Side-chain replacements in a minibinder against a DUF370 protein

The target was a DUF370 domain-containing protein from Eubacteriales.

Target sequence: MYLYLGQSVVLPHREILAIFDLDNASWAYKTREFLERAEREGRSVWLTDDLPRSFILAGDGKSPPTVYLSSLSPSALVSRAERNSFE

Starting binder sequence: QEIYFFPYGDYSEEVLEILIELLETFIEELEEEIKKDPENAERYLKQIKYIREILEKLKEELEEKRRENQ

This is the structural model for those sequences.
């Protein structure tokens, strides 16, 4: 099973650790620091030019994860995976 | 507020710490949302319960990893 994150990026379901909602712009300072650190360390991948609606943590579970910033909501990402599970 | 957790695989201590901190932060956000939007408190509380169940498992795994590294 694969997850489409946007911008033609597709990851195996096993590589996805978590998907977090960003639609509530009042999220905590620690979340902002985490995203900024990932950017500084070159672990972030922007899949949108607009304000992202979600971030996706992906990796092998051993090293700090890659952070994908997507314009799709967490429910939209999961719905796309369910529709496209045969592809 | 939506979180989807995909608990596949054996996570390192560093990854477990990252996940725990983010999930604890999201609980704090949801608790603040209850104060701002009490009409939807049941929805937020359901999400908090889901996250706490995940956190319990992650914290147990983290403690096991730390003992293994002693």

All structures and binding outcomes described here were predicted by computation, and none was measured.

The first candidate carried Glu2Leu in the binder's first strand, a replacement predicted to be neutral. Glutamate had touched target Pro74 and Ser75 and hydrogen-bonded to the Ser75 backbone. Leucine gave up these contacts and lay against target Asp21, while the main-chain hydrogen bond to that residue survived. The backbone pairing apparently mattered more than the side chain. The starting design remained the template, the best design so far and the basis for the next candidate.

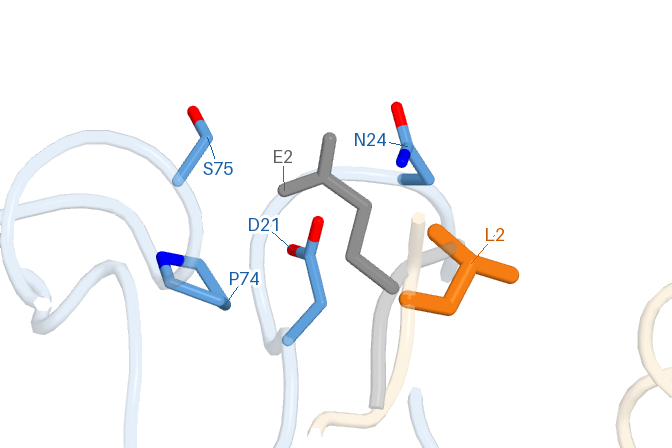
Glu2Leu beside target Asp21, Pro74 and Ser75, with the old side chain in gray, the new one in orange and target residues in blue. Throughout, dashed lines are the polar contacts of just the one model drawn; only those that persist from model to model count as bonds in the text.

Thr25Val, in the binder's first helix, left predicted affinity essentially unchanged. Threonine had only grazed target Ala28, Lys30 and Thr31, and the similarly sized valine rested on Lys30. Exchanging a hydroxyl for a methyl group seemed to matter little at this edge of the interface, and the replacement was not kept.

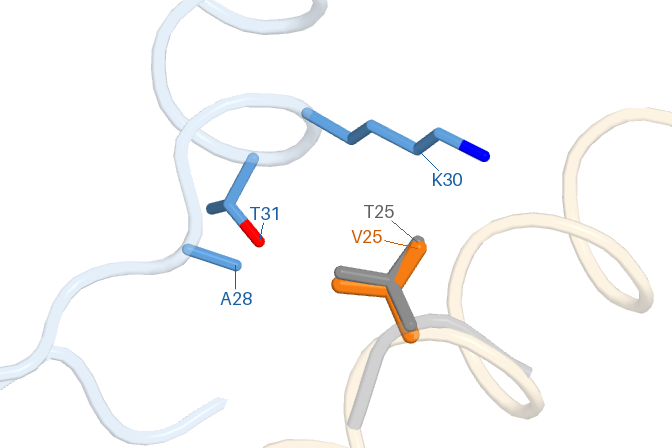
Thr25Val with target Ala28, Lys30 and Thr31.

The pair Gln1Leu and Ile3Phe was also predicted to be neutral. The binder's terminal residue shifted its contact from target Asn24 to Asp21, and phenylalanine met target Phe20 just as isoleucine had. The larger ring found no additional partner, and the template stayed as it was.

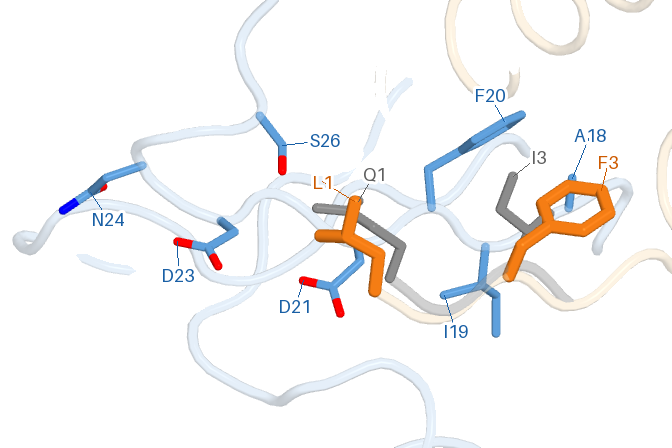
Gln1Leu and Ile3Phe near target Phe20, Asp21 and Asn24.

With Glu21Ala and Leu22Asn in the helix, predicted affinity fell sharply. The candidate could not be placed reliably on the target, so its contacts were unknown. In the template, Glu21 had scarcely reached target Lys30, whereas Leu22 sat against target Phe20, Phe34 and Phe55. A polar amide among those aromatic rings was the likelier cause, although neither replacement was tested alone. Both were discarded.

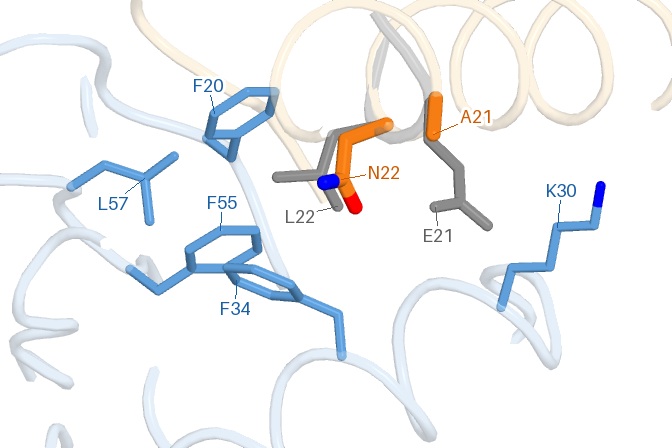
Glu21Ala and Leu22Asn, laid onto the template's pose, with target Phe20, Lys30, Phe34 and Phe55.

Gln1Ser with Ile3Ala was predicted to be beneficial. Residue 1 traded its contact with target Asn24 for a backbone hydrogen bond to Asp21, and alanine still reached target Phe20. Elsewhere, binder Tyr8 met target His13, and binder Glu33 came near the like-charged target Asp23. Smaller side chains may have let the start of the strand settle against the target, but the credit could not be divided between them. This candidate became the template.

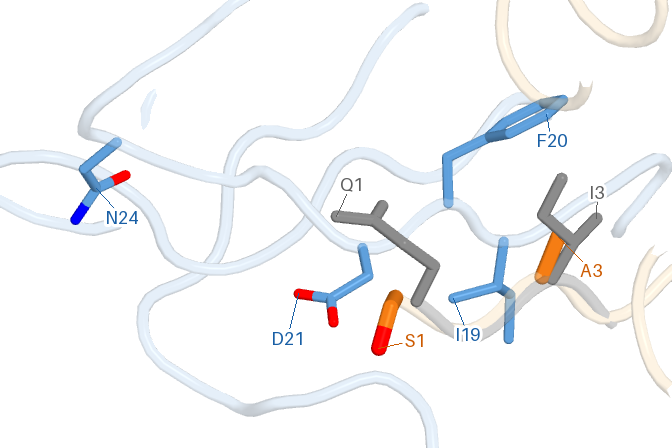
Gln1Ser and Ile3Ala with target Ile19, Phe20, Asp21 and Asn24.

Predicted binding was weaker after Ser1His and Leu22Phe. Histidine touched target Ala25 and lost the hydrogen bond to Asp21, and binder Glu2 lost its backbone bond to the same residue. Phenylalanine retained leucine's contacts with target Phe20 and Phe34 and added Thr31 and Phe55. The extra packing evidently did not make up for what was lost, perhaps the anchoring of the strand's end, and the pair was dropped.

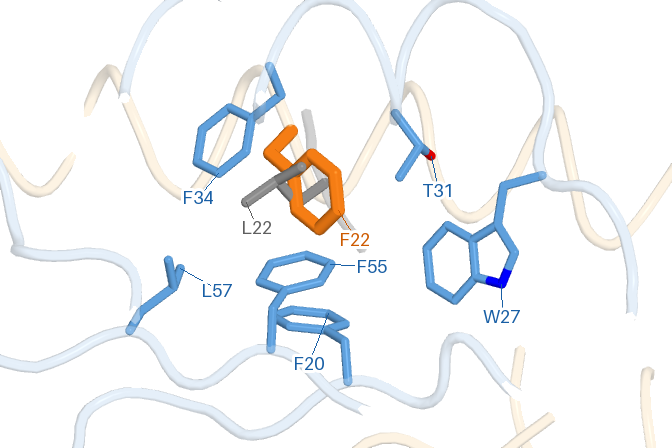
Leu22Phe among target Phe20, Thr31, Phe34 and Phe55.

Two helix replacements, Glu14Phe and Glu29Lys, were predicted to be strongly deleterious. Phenylalanine lay on target Pro64 as glutamate had, but lysine left target Ala28 and only brushed Asp21 and Ser26. Binder Ser1 also lost its bond to target Asp21, and binder Ile18 its contact with target Pro64. The helix may have been less well seated, though these modest changes did not fully explain so large an effect. Neither replacement was retained.

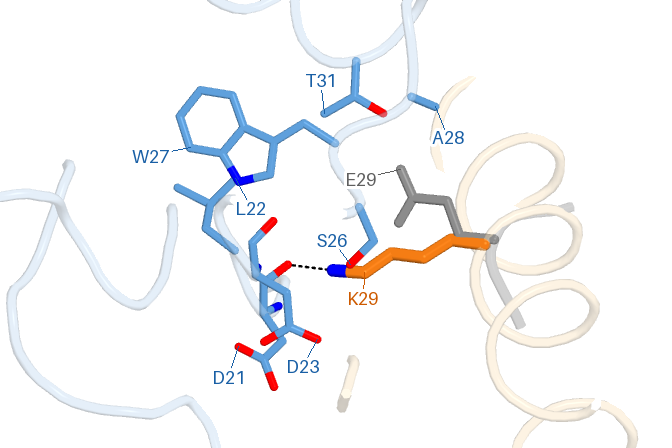
Glu29Lys near target Asp21, Ser26 and Ala28.

Predicted affinity increased with Tyr4Phe and Glu21Met. In the strand, phenylalanine preserved tyrosine's backbone bond to target Ile19 and its packing on Pro74 and Val78, suggesting that the hydroxyl was dispensable. In the helix, methionine lay against target Lys30 and Phe34, where glutamate had hardly made contact. Binder Leu22 also reached target Thr31, binder Phe26 met target Asp21, and Ser1 hydrogen-bonded to target Asn24. Both replacements put less polar groups against nonpolar surface, a plausible source of their joint benefit, and both entered the template.

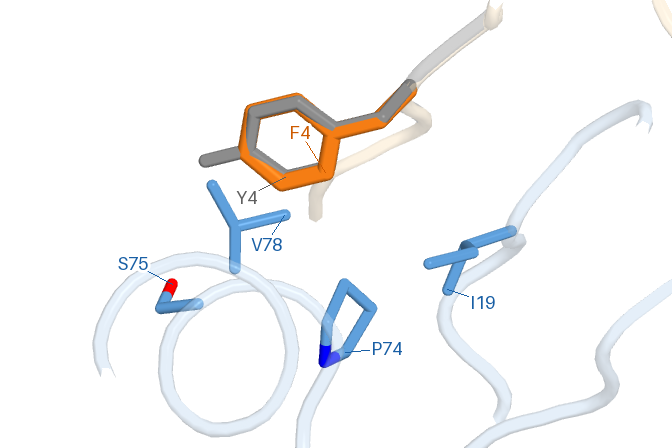
Tyr4Phe with target Ile19, Pro74 and Val78.

Ser1Pro and Leu23Met together made no appreciable difference to predicted binding. Proline exchanged serine's hydrogen bond to target Asn24 for contact with Asp21, and methionine took over leucine's place on target Phe20. Binder Phe5 gained contacts with target Ala18 and Phe20, but to no net advantage, and the template was unchanged.

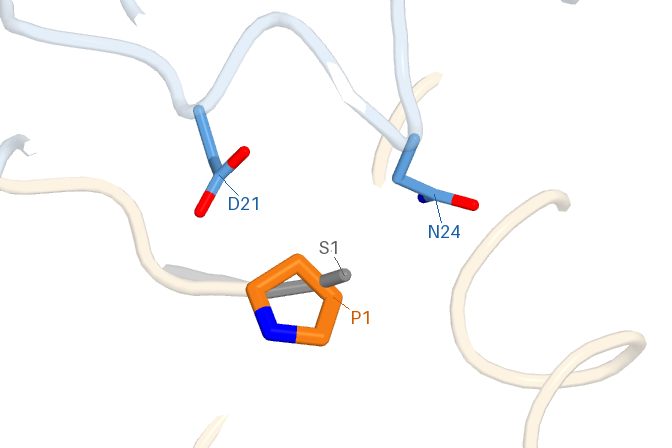
Ser1Pro beside target Asp21 and Asn24.

For Leu23Phe alone, predicted affinity rose. Leucine had touched only target Phe20, whereas phenylalanine spanned both Phe20 and Ala18. Binder Ser1 lost its hydrogen bond to target Asn24, but the gain was predicted nonetheless. A broad, rigid ring probably covered this nonpolar face of the target's strand better than leucine or methionine did. As a single replacement, it could be credited directly, and it was carried forward.

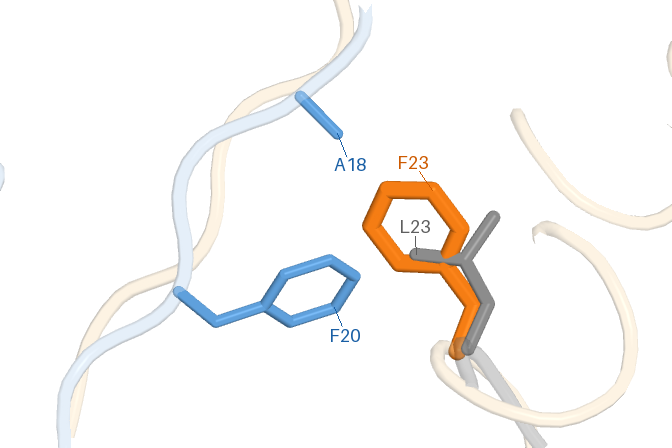
Leu23Phe with target Ala18 and Phe20.

The combination of Leu22Lys and Phe26Glu made predicted binding much weaker. Lysine still lay among target Phe20, Phe34 and Phe55 and even hydrogen-bonded to Thr31. Glutamate, however, kept only a glancing contact with target Phe20, where phenylalanine had rested on both Phe20 and Asp21. Charged groups are costly to strip of water, and placing two at this aromatic patch probably outweighed the new bond. The candidate was set aside.

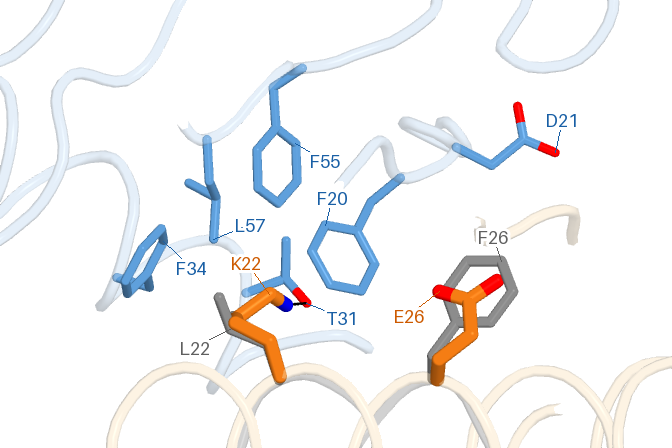
Leu22Lys and Phe26Glu with target Phe20, Asp21, Thr31, Phe34 and Phe55.

Predicted affinity decreased with Phe26Tyr and Glu29Gln. Tyrosine stayed on target Phe20 but no longer touched Asp21. Glutamine lost both the packing on target Ala28 and the hydrogen bond that glutamate had made to its backbone, and merely skimmed Trp27. Although both replacements were chemically conservative, each gave up a contact, and either could have been responsible. The template kept Phe26 and Glu29.

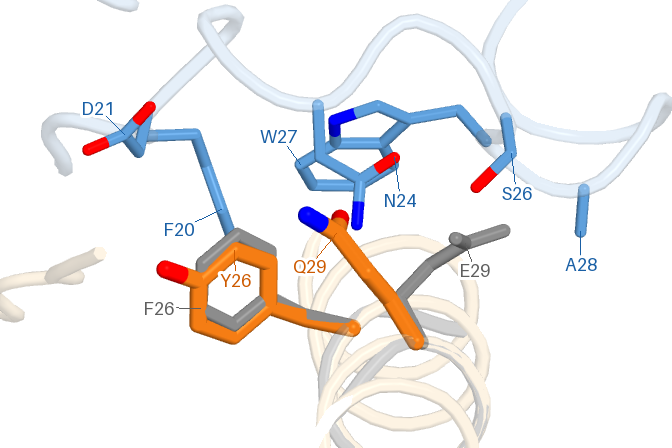
Phe26Tyr and Glu29Gln near target Phe20, Asp21, Trp27 and Ala28.

Phe4Pro with Phe6Asn, both in the strand, caused a large fall in predicted affinity. Proline, which has no backbone NH to donate, lost the pairing with target Ile19 and touched only Val78. Phe6 had packed against target His13, Ile16, Leu17 and Ile19 and made a backbone bond to Leu17, whereas asparagine was left with only faint contacts. Binder Ser1 and Glu2 also lost their bonds to target Asp21, and Ala3 left target Phe20. The strand appeared to have peeled away, and the pair was not adopted.

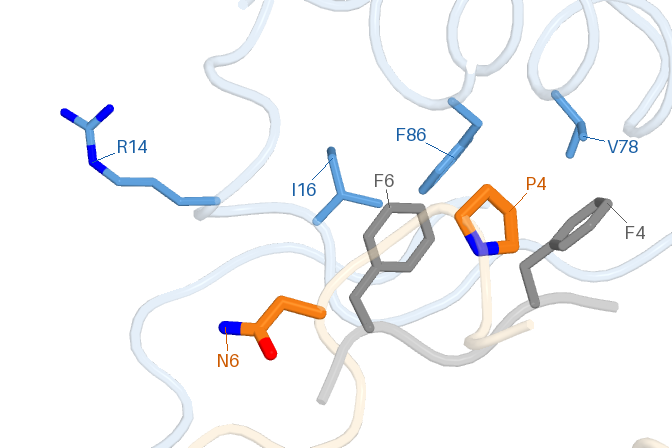
Phe4Pro and Phe6Asn, with the old binder laid onto the new pose, near target Arg14, Ile16 and Val78.

Ala3Leu and Ser12Tyr were jointly predicted to be highly deleterious. Leucine touched target Phe20, as alanine had. In the loop after the strand, tyrosine kept the main-chain bond to target Gly61 and the packing on Lys62, but lost serine's hydrogen bond to the Lys62 backbone. Binder Val15 and Phe26 lost contacts with target Lys62 and Asp21, respectively, and binder Glu2 approached the like-charged Asp21. Since isoleucine and phenylalanine had been accommodated at position 3 earlier, the loss of the small serine was the more suspect, though this was unproven. Both replacements were dropped.

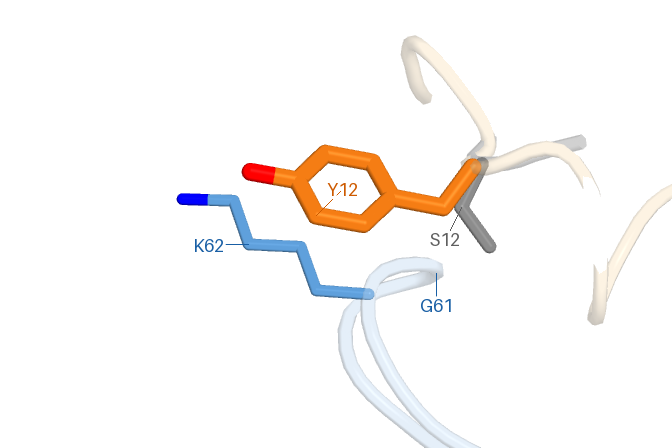
Ser12Tyr beside target Gly61 and Lys62.

Predicted binding was stronger with Tyr8Lys and Glu33Leu. Loop residue Tyr8 had rested on target His13 and Arg14, while lysine hydrogen-bonded to the Arg14 backbone and lay along Leu17 and Asp60. In the helix, Glu33 had sat near the like-charged target Asp23, and leucine made no lasting contact with the target. The loop rearranged somewhat, with binder Tyr11 leaving target Leu17 and Gly61, and binder Asp10 exchanging a backbone bond to target Lys62 for packing. The new lysine contacts, relief of repulsion, or both could have helped. This candidate became the template.

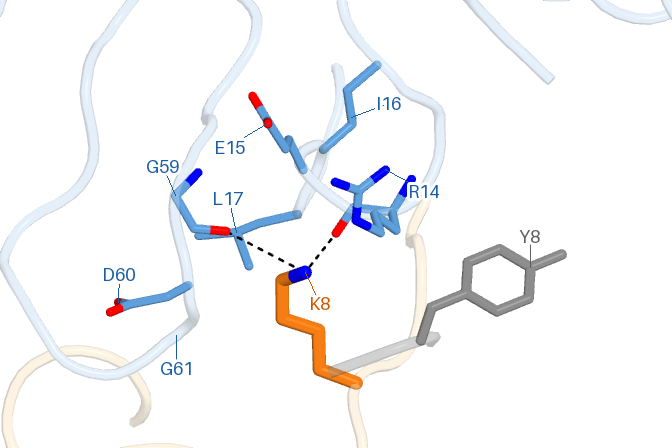
Tyr8Lys with target Arg14, Leu17 and Asp60.

After Ala3Gly and Phe4Leu, predicted affinity dropped steeply. Glycine lost alanine's contact with target Phe20. Leucine kept the backbone bond to target Ile19 and packed against it, but no longer reached Pro74 or Val78, and binder Ser1 lost its bond to target Asp21. A more flexible backbone and the absence of the ring may both have loosened the strand. Neither replacement was kept.

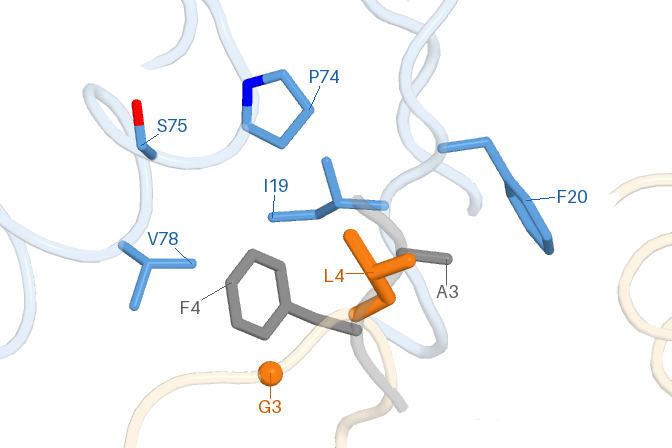
Ala3Gly and Phe4Leu with target Ile19, Phe20, Pro74 and Val78.

Glu2Ile with Thr25Glu was predicted to be neutral. Isoleucine preserved the backbone bond to target Asp21 and added contact with Pro74. Glutamate at position 25 packed against target Ala28 and Lys30, which threonine had hardly reached, and hydrogen-bonded to the Lys30 backbone. Meanwhile binder Phe23 slipped off target Ala18. As before, changes at positions 2 and 25 brought no net gain, and the template stood.

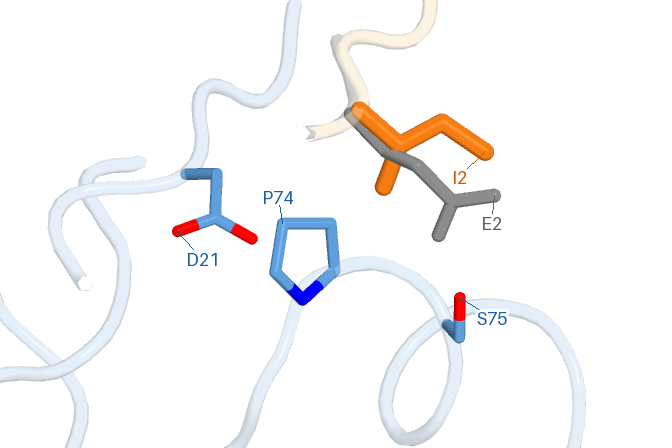
Glu2Ile near target Asp21, Pro74 and Ser75.

Phe6Ile and Phe26Met lowered predicted affinity. Isoleucine retained the backbone bond to target Leu17 and contacts with His13 and Ile16, but lost the packing on Leu17 and Ile19. Methionine only brushed target Phe20 and Asp21, on which the ring had rested. Binder Phe23 and Glu29 also lost contact with target Ala18 and Ala28, respectively. Hydrophobicity alone seemed insufficient to replace the two rings, and the pair was not retained.

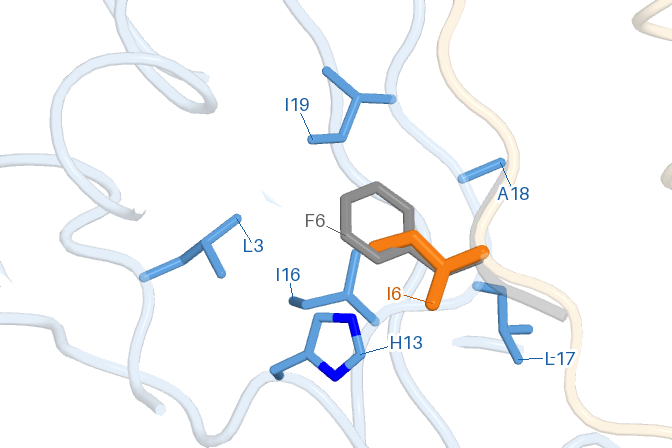
Phe6Ile with target His13, Ile16, Leu17 and Ile19.

The best design overall was the template carrying Gln1Ser, Ile3Ala, Tyr4Phe, Tyr8Lys, Glu21Met, Leu23Phe and Glu33Leu. Its predicted binding was much stronger than that of the starting design, and its interface was modelled with confidence.

Final binder sequence: SEAFFFPKGDYSEEVLEILIMLFETFIEELEELIKKDPENAERYLKQIKYIREILEKLKEELEEKRRENQ

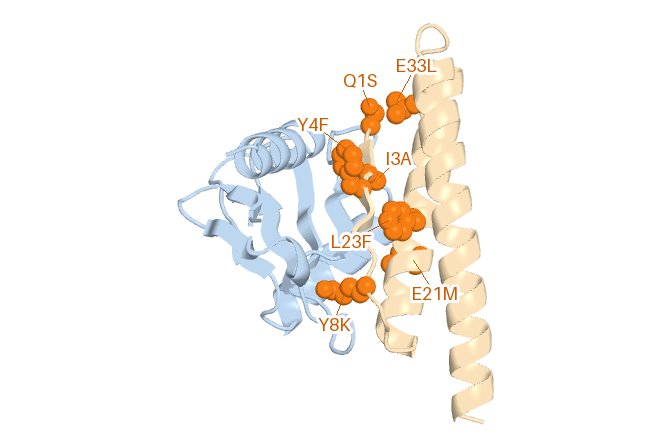
The whole final complex, with the target in pale blue, the binder in pale orange and side chains that differ from the start as orange spheres.

Against this target, the predictions favored a binder strand whose positions 2, 4 and 6 paired through the backbone with target Asp21, Ile19 and Leu17. They favored phenylalanine at position 4, against target Pro74 and Val78, and at position 6, against target His13, Ile16, Leu17 and Ile19, preceded by small residues at positions 1 and 3. In the binder's loop, the preferred arrangement had Lys8 reaching the target's Arg14 backbone, Asp10 forming a salt bridge with target Lys62, and Ser12 bonding to the backbone of target Gly61 and Lys62.

On the helix, the predictions favored nonpolar side chains over the patch around target Phe20, Phe34 and Phe55: methionine at 21, leucine at 22, and phenylalanine at 23 and 26. Glutamate was preferred at 29, beside target Ala28, and an uncharged residue at 33, near target Asp23. The side chains at 2 and 25 appeared to be the most freely exchangeable. Candidates fared worse when they put polar or charged groups at 22 or 26, glycine or proline in the strand, or a bulky ring at 12, or when they gave up the rings at 4, 6 or 26. Apart from Leu23Phe, these gains and losses came from paired replacements, so the preferences at individual positions remained inferences.